Side-chain swaps in a nanobody against a cyanobacterial SPOR domain-containing protein

Target, a SPOR domain-containing protein from Cyanophyceae: MVGNLNLDPSLTTQFSILKKGSFKSCHIYLPGLPKPVGAIAYGGRYYSCVRFYTDFDSAQRGAQRLIERGNPILLTQVPKGLILWVFEPDARVA

Starting nanobody: EVQLVESGGGLVQTGGSLRLSCTASGSISNFLMIGWYRQVPGTQYELVAGITNNGITDYEDSVKGRFTISRDNAKNTLYLQMNSLKPEDTGMYYCAGVLSATGYSSWGQGTQVTVSS

The predicted pose of the binder on its target:
């Protein structure tokens, strides 16, 4: 289910900023890479880090582009910014 | 906490080159993402170039083709090669990265790049 605040399609809030404790940090193998990479596990899926943003507006724009292409994404908050994570359907847990 | 220290900034003429270095007190291969950010006076920090744990690079449109990010894991050093510099590249350049989904990001003190006409 895609959550929209008041179902306004002009808003780009169709993604969640995850709270600490709602996901697990892990490492995954991706096709074609010999070493595991840092990832998060959430909702039975694995996500890899694709970008670090220093402000919410930039993160919102980046997330929106991936959502528009059908890519499941998540955001996590860290001091001084946000990490954008993308679903990795071919991940294998390290 | 991993400390990041930038160096290599300076004054250069339009068309010139600079190579910025960012040395980490720990392993830079452990960063989920590490990159270079710049602040133009009166603006927010913007990503200039970044590289993820799985090797994906990302560049701001205005620097594509002119700047190259790279890393040397054995030296725990991140580099930004800046070629064909323009006055609009002037700013304070920071190395910053994140170690985990909830952990601290590390930021350096910055290195000034000034490009004269």
């Amino acid at each position: 289910m895609v959550g929209n605040l008041n179902l306004d399609p002009s808003l780009t809030t169709q993604f969640s900023i995850l709270k600490k404790g709602s996901f697990k940090s892990c490492h995954i193998y991706l096709p074609g890479l010999p070493k595991p990479v840092g990832a998060i596990a959430y909702g039975g899926r694995y996500y890899s880090c694709v970008r670090f943003y220093t402000d919410f507006d930039s993160a919102q724009r980046g997330a929106q582009r991936l959502i528009e292409r059908g890519n499941p994404i998540l955001l996590t908050q860290v001091p001084k910014g946000l990490i954008l994570w993308v679903f990795e359907p071919d991940a294998r847990v390290a | 906490e991993v400390q990041l220290v930038e160096s290599g900034g300076g004054l250069v003429q339009t068309g010139g080159s600079l190579r910025l270095s960012c040395t980490a007190s720990g392993s830079i291969s452990n960063f989920l993402m590490i990159g270079w950010y710049r602040q133009v006076p009166g603006t927010q920090y913007e990503l200039v170039a970044g590289i993820t744990n799985n090797g994906i690079t990302d560049y701001e449109d205005s620097v594509k083709g002119r700047f190259t990010i790279s890393r040397d894991n054995a030296k725990n050093t991140l580099y930004l090669q800046m070629n064909s510099l323009k006055p609009e590249d002037t700013g304070m350049y920071y190395c910053a990265g994140v170690l985990s989904a909830t952990g601290y990001s590390s930021w350096g003190q910055g290195t000034q790049v000034t490009v004269s006409s």

The site was a largely hydrophobic patch of target strands, including Val37, Cys49, Val50, Phe52, Ile83 and Trp85, bordered by Lys20, Arg51 and Lys80. The nanobody met it with all three CDR loops and several framework residues, notably Tyr37, Tyr45, Leu47 and Trp107. Residues are numbered sequentially along each chain, not by an antibody scheme.

All structures and binding effects described here were computed, not measured. Each trial made swaps in the working design, the best nanobody so far, and was compared with it.

Trial 1. With L32F in place, the nanobody was predicted to underperform the starting design. In CDR1, Leu32 had rested against the target's Gly38, Cys49 and Trp85. The phenylalanine variant could not be placed reliably, so the cause was unclear, and leucine stayed.

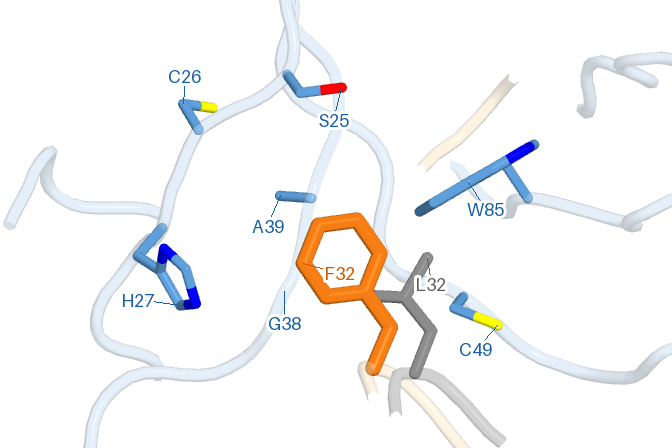
L32F near the target's Gly38, Cys49 and Trp85, with the old side chain gray, the new one orange and target residues blue. The close-ups each come from a single predicted structure, whose polar contacts are dashed; some don't hold up in repeat predictions, and the text doesn't count them.

Trial 2. I56R/T57I left predicted affinity higher. Neither CDR2 residue had made a lasting contact before. Arg56 now lay against the target's Val50, as arginine's long aliphatic stem allows, while Ile57 remained unengaged. The nanobody's Asp58 gained packing against target Arg51, and its Asn53 lost a hydrogen bond to the target's Gly38 backbone. Arg56 was the more visible contributor, but the swaps were not separated. Both entered the working design.

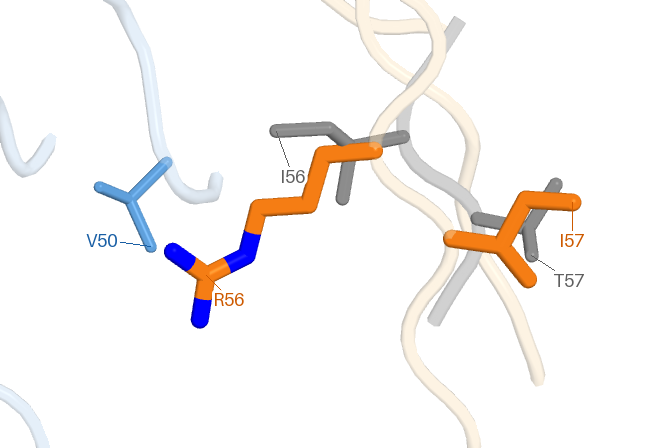
I56R/T57I, shown with the target's Val50.

Trial 3. Carrying S105R, the nanobody was greatly impaired in predicted binding. In CDR3, Ser105 had touched the target's Phe52 and hydrogen-bonded to its Pro79 backbone. No dependable pose emerged with arginine. A long, positive side chain may have been unwelcome so near the target's Lys80.

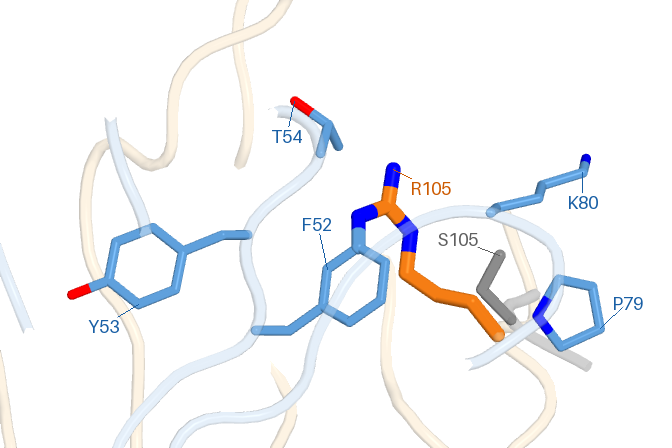
S105R among the target's Phe52, Pro79 and Lys80.

Trial 4. The L32R/A101N variant showed far poorer modelled binding and had no trustworthy pose. Leu32 had covered the target's Gly38, Cys49 and Trp85, while Ala101 in CDR3 had nestled against target Phe23 and Trp85, its backbone hydrogen-bonded to Thr76. Both swaps brought polar groups to a nonpolar surface, and either could have been responsible.

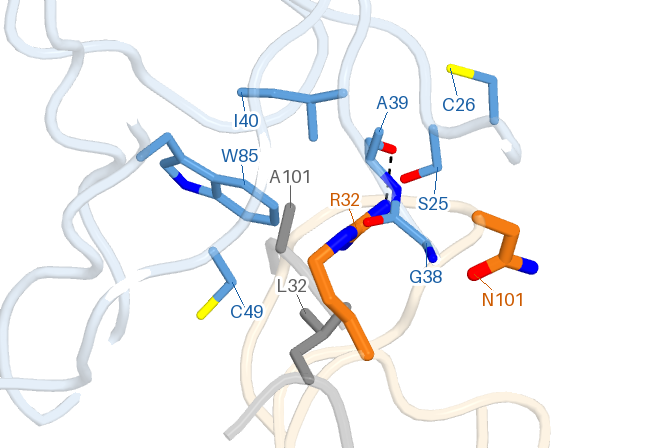
L32R/A101N near the target's Gly38, Cys49 and Trp85.

Trial 5. A101S alone reduced predicted engagement of the target. Serine kept the contact with target Trp85 and hydrogen-bonded to Ser25, but gave up alanine's packing on Phe23 and backbone bond to Thr76. The nanobody's Thr102 also left Phe23, and its Ser105 lost the bond to Pro79. The new hydrogen bond apparently did not repay the loosening of CDR3.

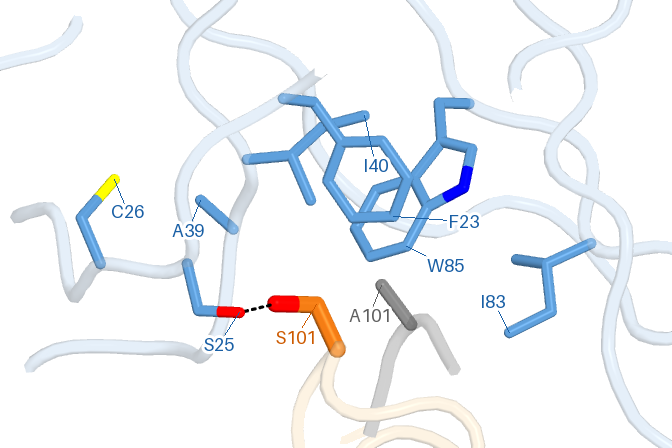
A101S beside the target's Phe23, Ser25 and Trp85.

Trial 6. R56M/S100T brought a decline in computed affinity. Arg56 had leaned on the target's Val50, and Ser100 had only grazed its Val78 and Ile83. Methionine removed a charge and threonine added a branch within CDR3, but without a credible pose neither could be singled out.

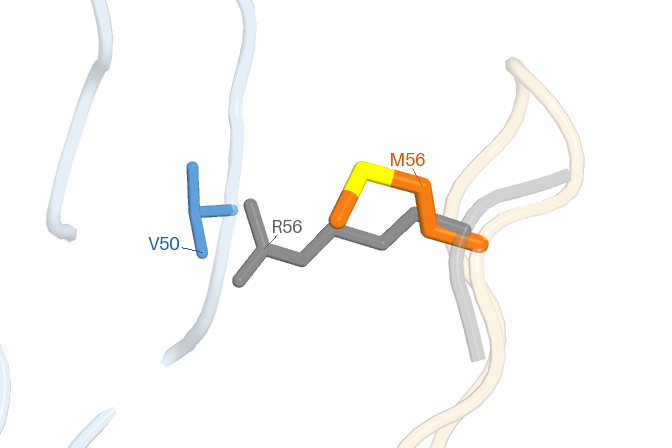
R56M, shown with the target's Val50.

Trial 7. With N54S in place, the nanobody was predicted to outbind the working design. In CDR2, Asn54 had touched the target's Leu30 and Val37, whereas serine touched only Val37. The contacts did not explain the gain, although a smaller polar group might be easier to accommodate beside these hydrophobic residues. The swap was kept.

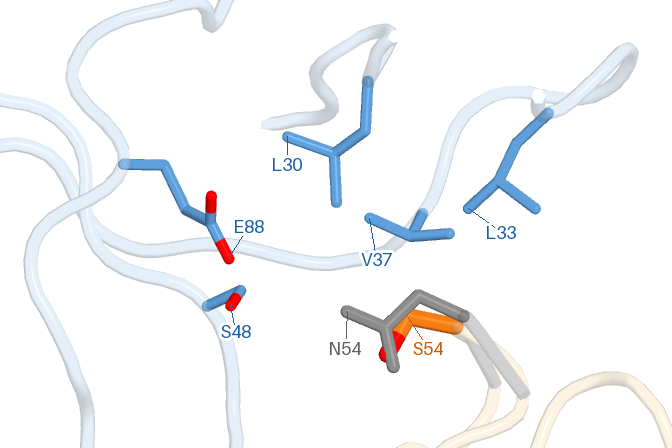
N54S near the target's Leu30, Leu33 and Val37.

Trial 8. In the model, L32I/S105F left affinity lower. Ile32 held on to the target's Cys49 and Trp85 but lost leucine's contact with Gly38, perhaps because it branches closer to the backbone. Phe105 met target Phe52, as serine had, and found no new partner. The nanobody's Met33 and Tyr104 also lost their respective contacts with target Arg51 and Pro79.

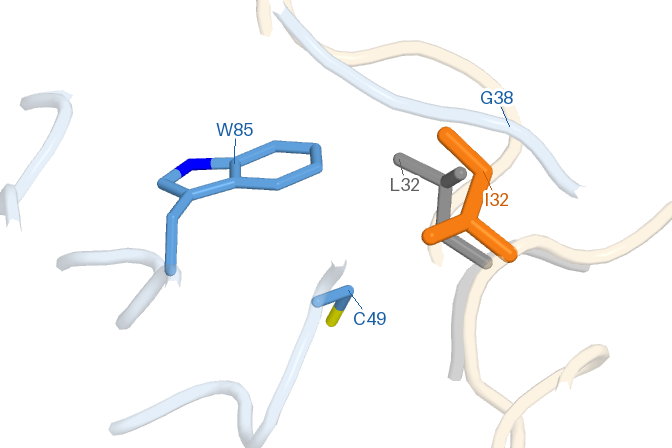
L32I with the target's Gly38, Cys49 and Trp85.

Trial 9. Carrying T52F/Y104L, the nanobody was impaired in predicted binding. The new ring in CDR2 extended threonine's contacts with target Cys49 and Val50 to Arg51, and Leu104 replaced tyrosine against Pro79. The nanobody's Arg56 gained a hydrogen bond to the Val50 backbone, and its Met33 shifted from target Arg51 to Phe52. However, Leu32 parted from target Cys49 and Ser105 from target Phe52, suggesting that local gains had come at the expense of the wider fit.

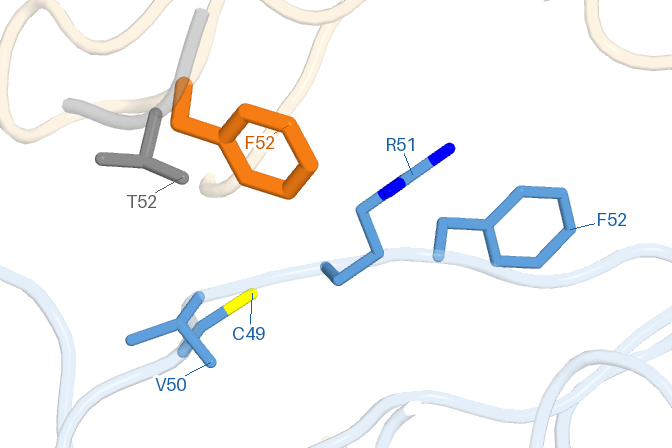
T52F alongside the target's Cys49, Val50, Arg51 and Phe52.

Trial 10. The A101L/S105V variant showed poorer modelled binding. Leu101 touched the target's Ser25 instead of Phe23 and Trp85, as though too large for alanine's niche. Val105 kept target Phe52 and added Lys80. Elsewhere, the nanobody's Met33, Thr102 and Tyr104 lost packing, and its Arg56 came near the target's Arg69, a potentially repulsive pairing.

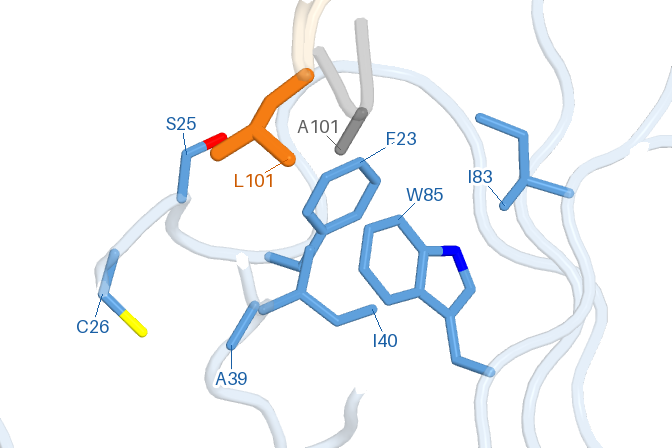
A101L near the target's Phe23, Ser25 and Trp85.

Trial 11. L32R/S100W sharply reduced predicted engagement, leaving no reliable pose. Arginine again replaced the leucine lying on target Gly38, Cys49 and Trp85, while bulky tryptophan replaced a serine that merely brushed Ile83. A buried charge, crowding or both could have been the cause.

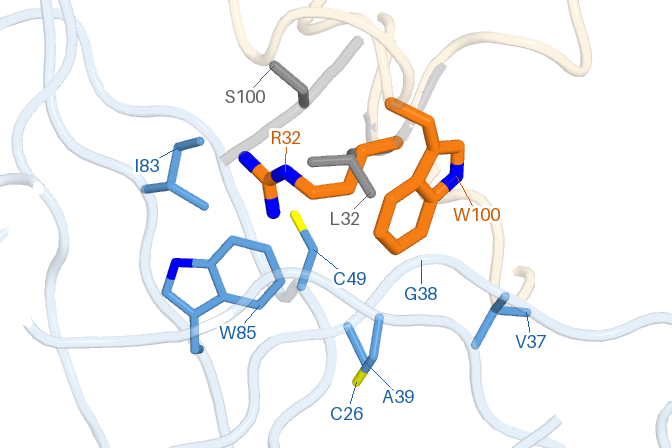
L32R/S100W laid onto the earlier design's pose, near the target's Cys49, Ile83 and Trp85.

Trial 12. V98S/S105D lowered computed affinity. In CDR3, Val98 had sat firmly against the target's Phe52 and Ile83, which serine only skimmed. Asp105 kept target Phe52, added Val78 and hydrogen-bonded to the Lys80 backbone. The nanobody's Arg56 gained a salt bridge with target Glu88, and its Met33 moved from Arg51 to Phe52. The lost hydrophobic packing plausibly outweighed these polar gains.

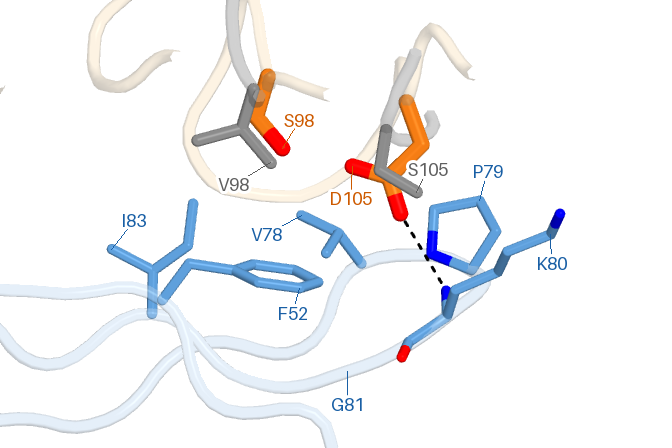
V98S/S105D among the target's Phe52, Val78, Lys80 and Ile83.

Trial 13. With S54D/A101L in place, the nanobody was expected to fall far short of the working design. Aspartate introduced a charge where Ser54 had touched the target's Val37, and leucine added bulk where Ala101 had fitted against Phe23 and Trp85. The pose was too uncertain to show which mattered more.

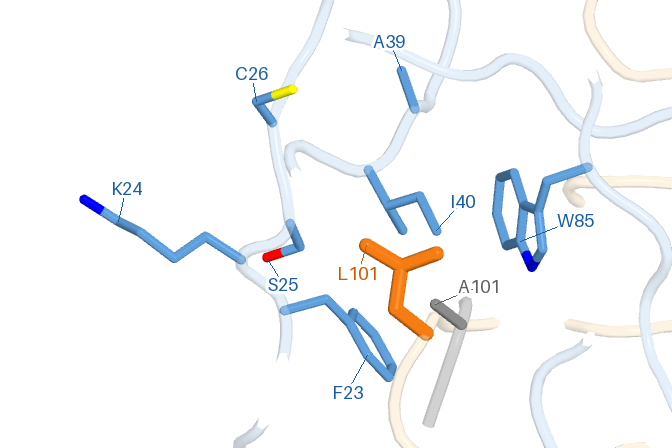
A101L, shown with the target's Phe23, Ser25 and Trp85.

Trial 14. S54N/R56I, which restored two starting residues, left predicted affinity much lower. Asn54 regained target Leu30 alongside Val37, but Ile56 did not keep arginine's hold on Val50, and the nanobody's Thr52 lost target Cys49. Since Ile57 was still present, it was evidently not enough to sustain the earlier gains.

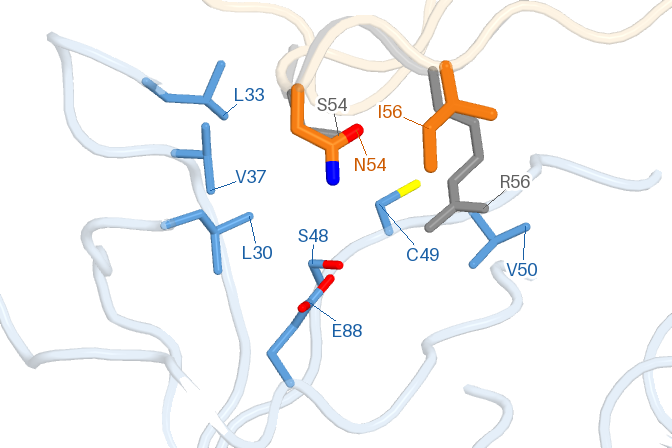
S54N/R56I near the target's Leu30, Val37 and Val50.

Trial 15. Carrying G103D, the nanobody was impaired in modelled binding. In CDR3, Gly103 had lightly touched the target's Val78 and Pro79. Aspartate only grazed Val78 and found no charged partner, while the nanobody's Met33 lost target Arg51 and its Ser105 lost Phe52. The loop seemed to have surrendered glycine's flexibility for nothing in return.

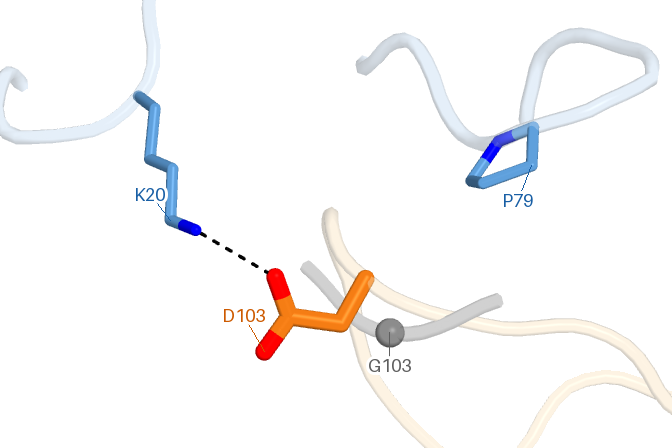
G103D with the target's Lys20 and Pro79.

Trial 16. The R56Y/A101G variant showed far poorer predicted binding and could not be positioned with confidence. Tyrosine replaced the arginine lying on target Val50, and glycine removed the methyl group that had met Phe23 and Trp85. Lost packing or a floppier CDR3 was plausible, but neither swap was tested alone.

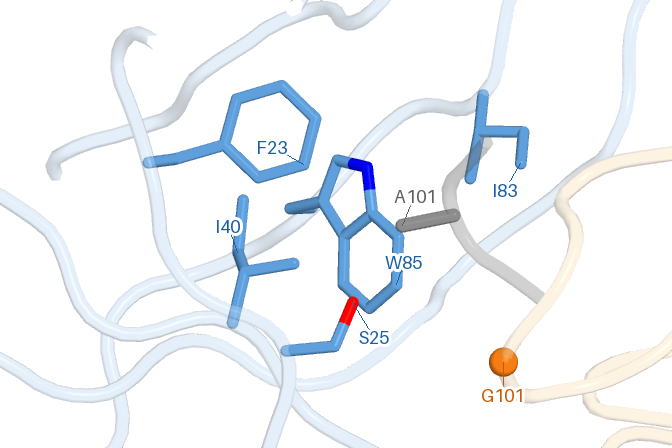
A101G laid onto the earlier design's pose, near the target's Phe23 and Trp85.

Trial 17. L32Y/S105Q greatly improved predicted engagement, and both swaps were carried forward. Tyr32 covered the target's Gly38, Cys49 and Trp85, as leucine had. Gln105 kept serine's contact with target Phe52 and hydrogen-bonded to the Pro79 backbone. The nanobody's Met33 gained target Phe52, and its Asn53 recovered the bond to the Gly38 backbone. The pair may have seated all three loops better, though the credit could not be divided. The contacts did not reveal why tyrosine was accommodated here when phenylalanine had fared poorly in trial 1.

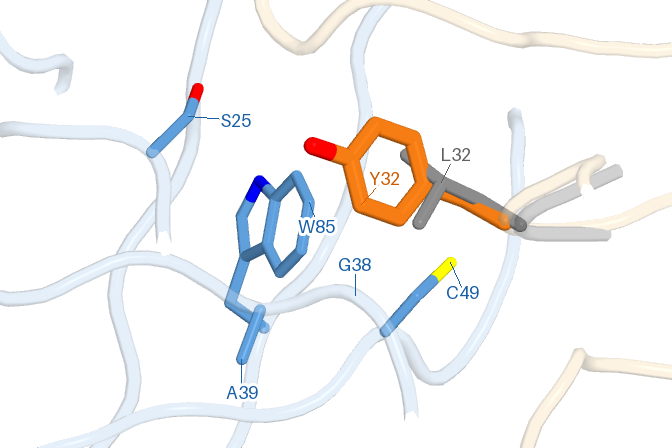
L32Y with the target's Gly38, Cys49 and Trp85.

Trial 18. G103D, made on this new working design, raised computed affinity and was kept. Where glycine had only brushed target Val78 and Pro79, aspartate now formed a salt bridge with Lys20. The nanobody's Ala101 gained packing against target Thr76, while Gln105 reached Val78 and moved its hydrogen bond from the Pro79 backbone to that of Lys80. The contrast with trial 15 suggested that Tyr32, Gln105 or both had positioned CDR3 so that the charge could find a partner.

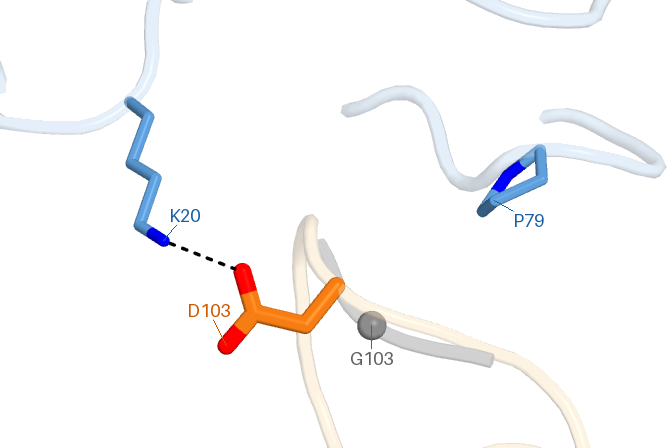
G103D beside the target's Lys20 and Pro79.

The best design overall carried L32Y/N54S/I56R/T57I/G103D/S105Q. It was predicted to bind far better than the starting nanobody, with a confidently modelled interface.

Final nanobody: EVQLVESGGGLVQTGGSLRLSCTASGSISNFYMIGWYRQVPGTQYELVAGITNSGRIDYEDSVKGRFTISRDNAKNTLYLQMNSLKPEDTGMYYCAGVLSATDYQSWGQGTQVTVSS

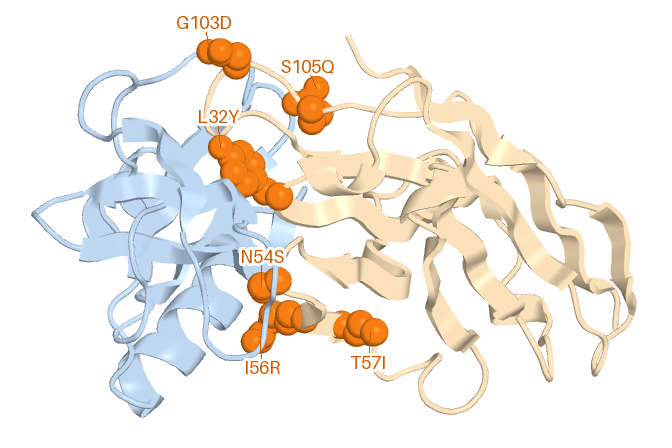
The whole final complex, with the target pale blue, the nanobody pale orange and side chains that differ from the start as orange spheres.

For this target, the predictions favored close-fitting cover of the hydrophobic strands. On the nanobody, that meant Tyr32 over target Gly38, Cys49 and Trp85, Met33 against Arg51 and Phe52, and nonpolar Val98 against Phe52 and Ile83. Position 101 did best as a small alanine beside target Phe23 and Trp85, since every variant that changed it fared worse. In CDR2, the favored set was Thr52 and long-stemmed Arg56 on target Val50, Asn53 bonded to the Gly38 backbone, and a small, neutral serine at 54. Framework residues Tyr37, Tyr45, Leu47 and Trp107 lined the target's Arg51 to Thr54 stretch but were never varied.

At the rim, the predictions favored polar groups with partners in reach: neutral Gln105 bonded to the target's backbone, and Asp103 paired with target Lys20, the latter helping only once Tyr32 and Gln105 were present. They disfavored arginine at 105 and, on the evidence of paired swaps, arginine at 32, serine at 98 and bulk at 52 or 101. New contacts were generally not worth having when they displaced existing hydrophobic packing.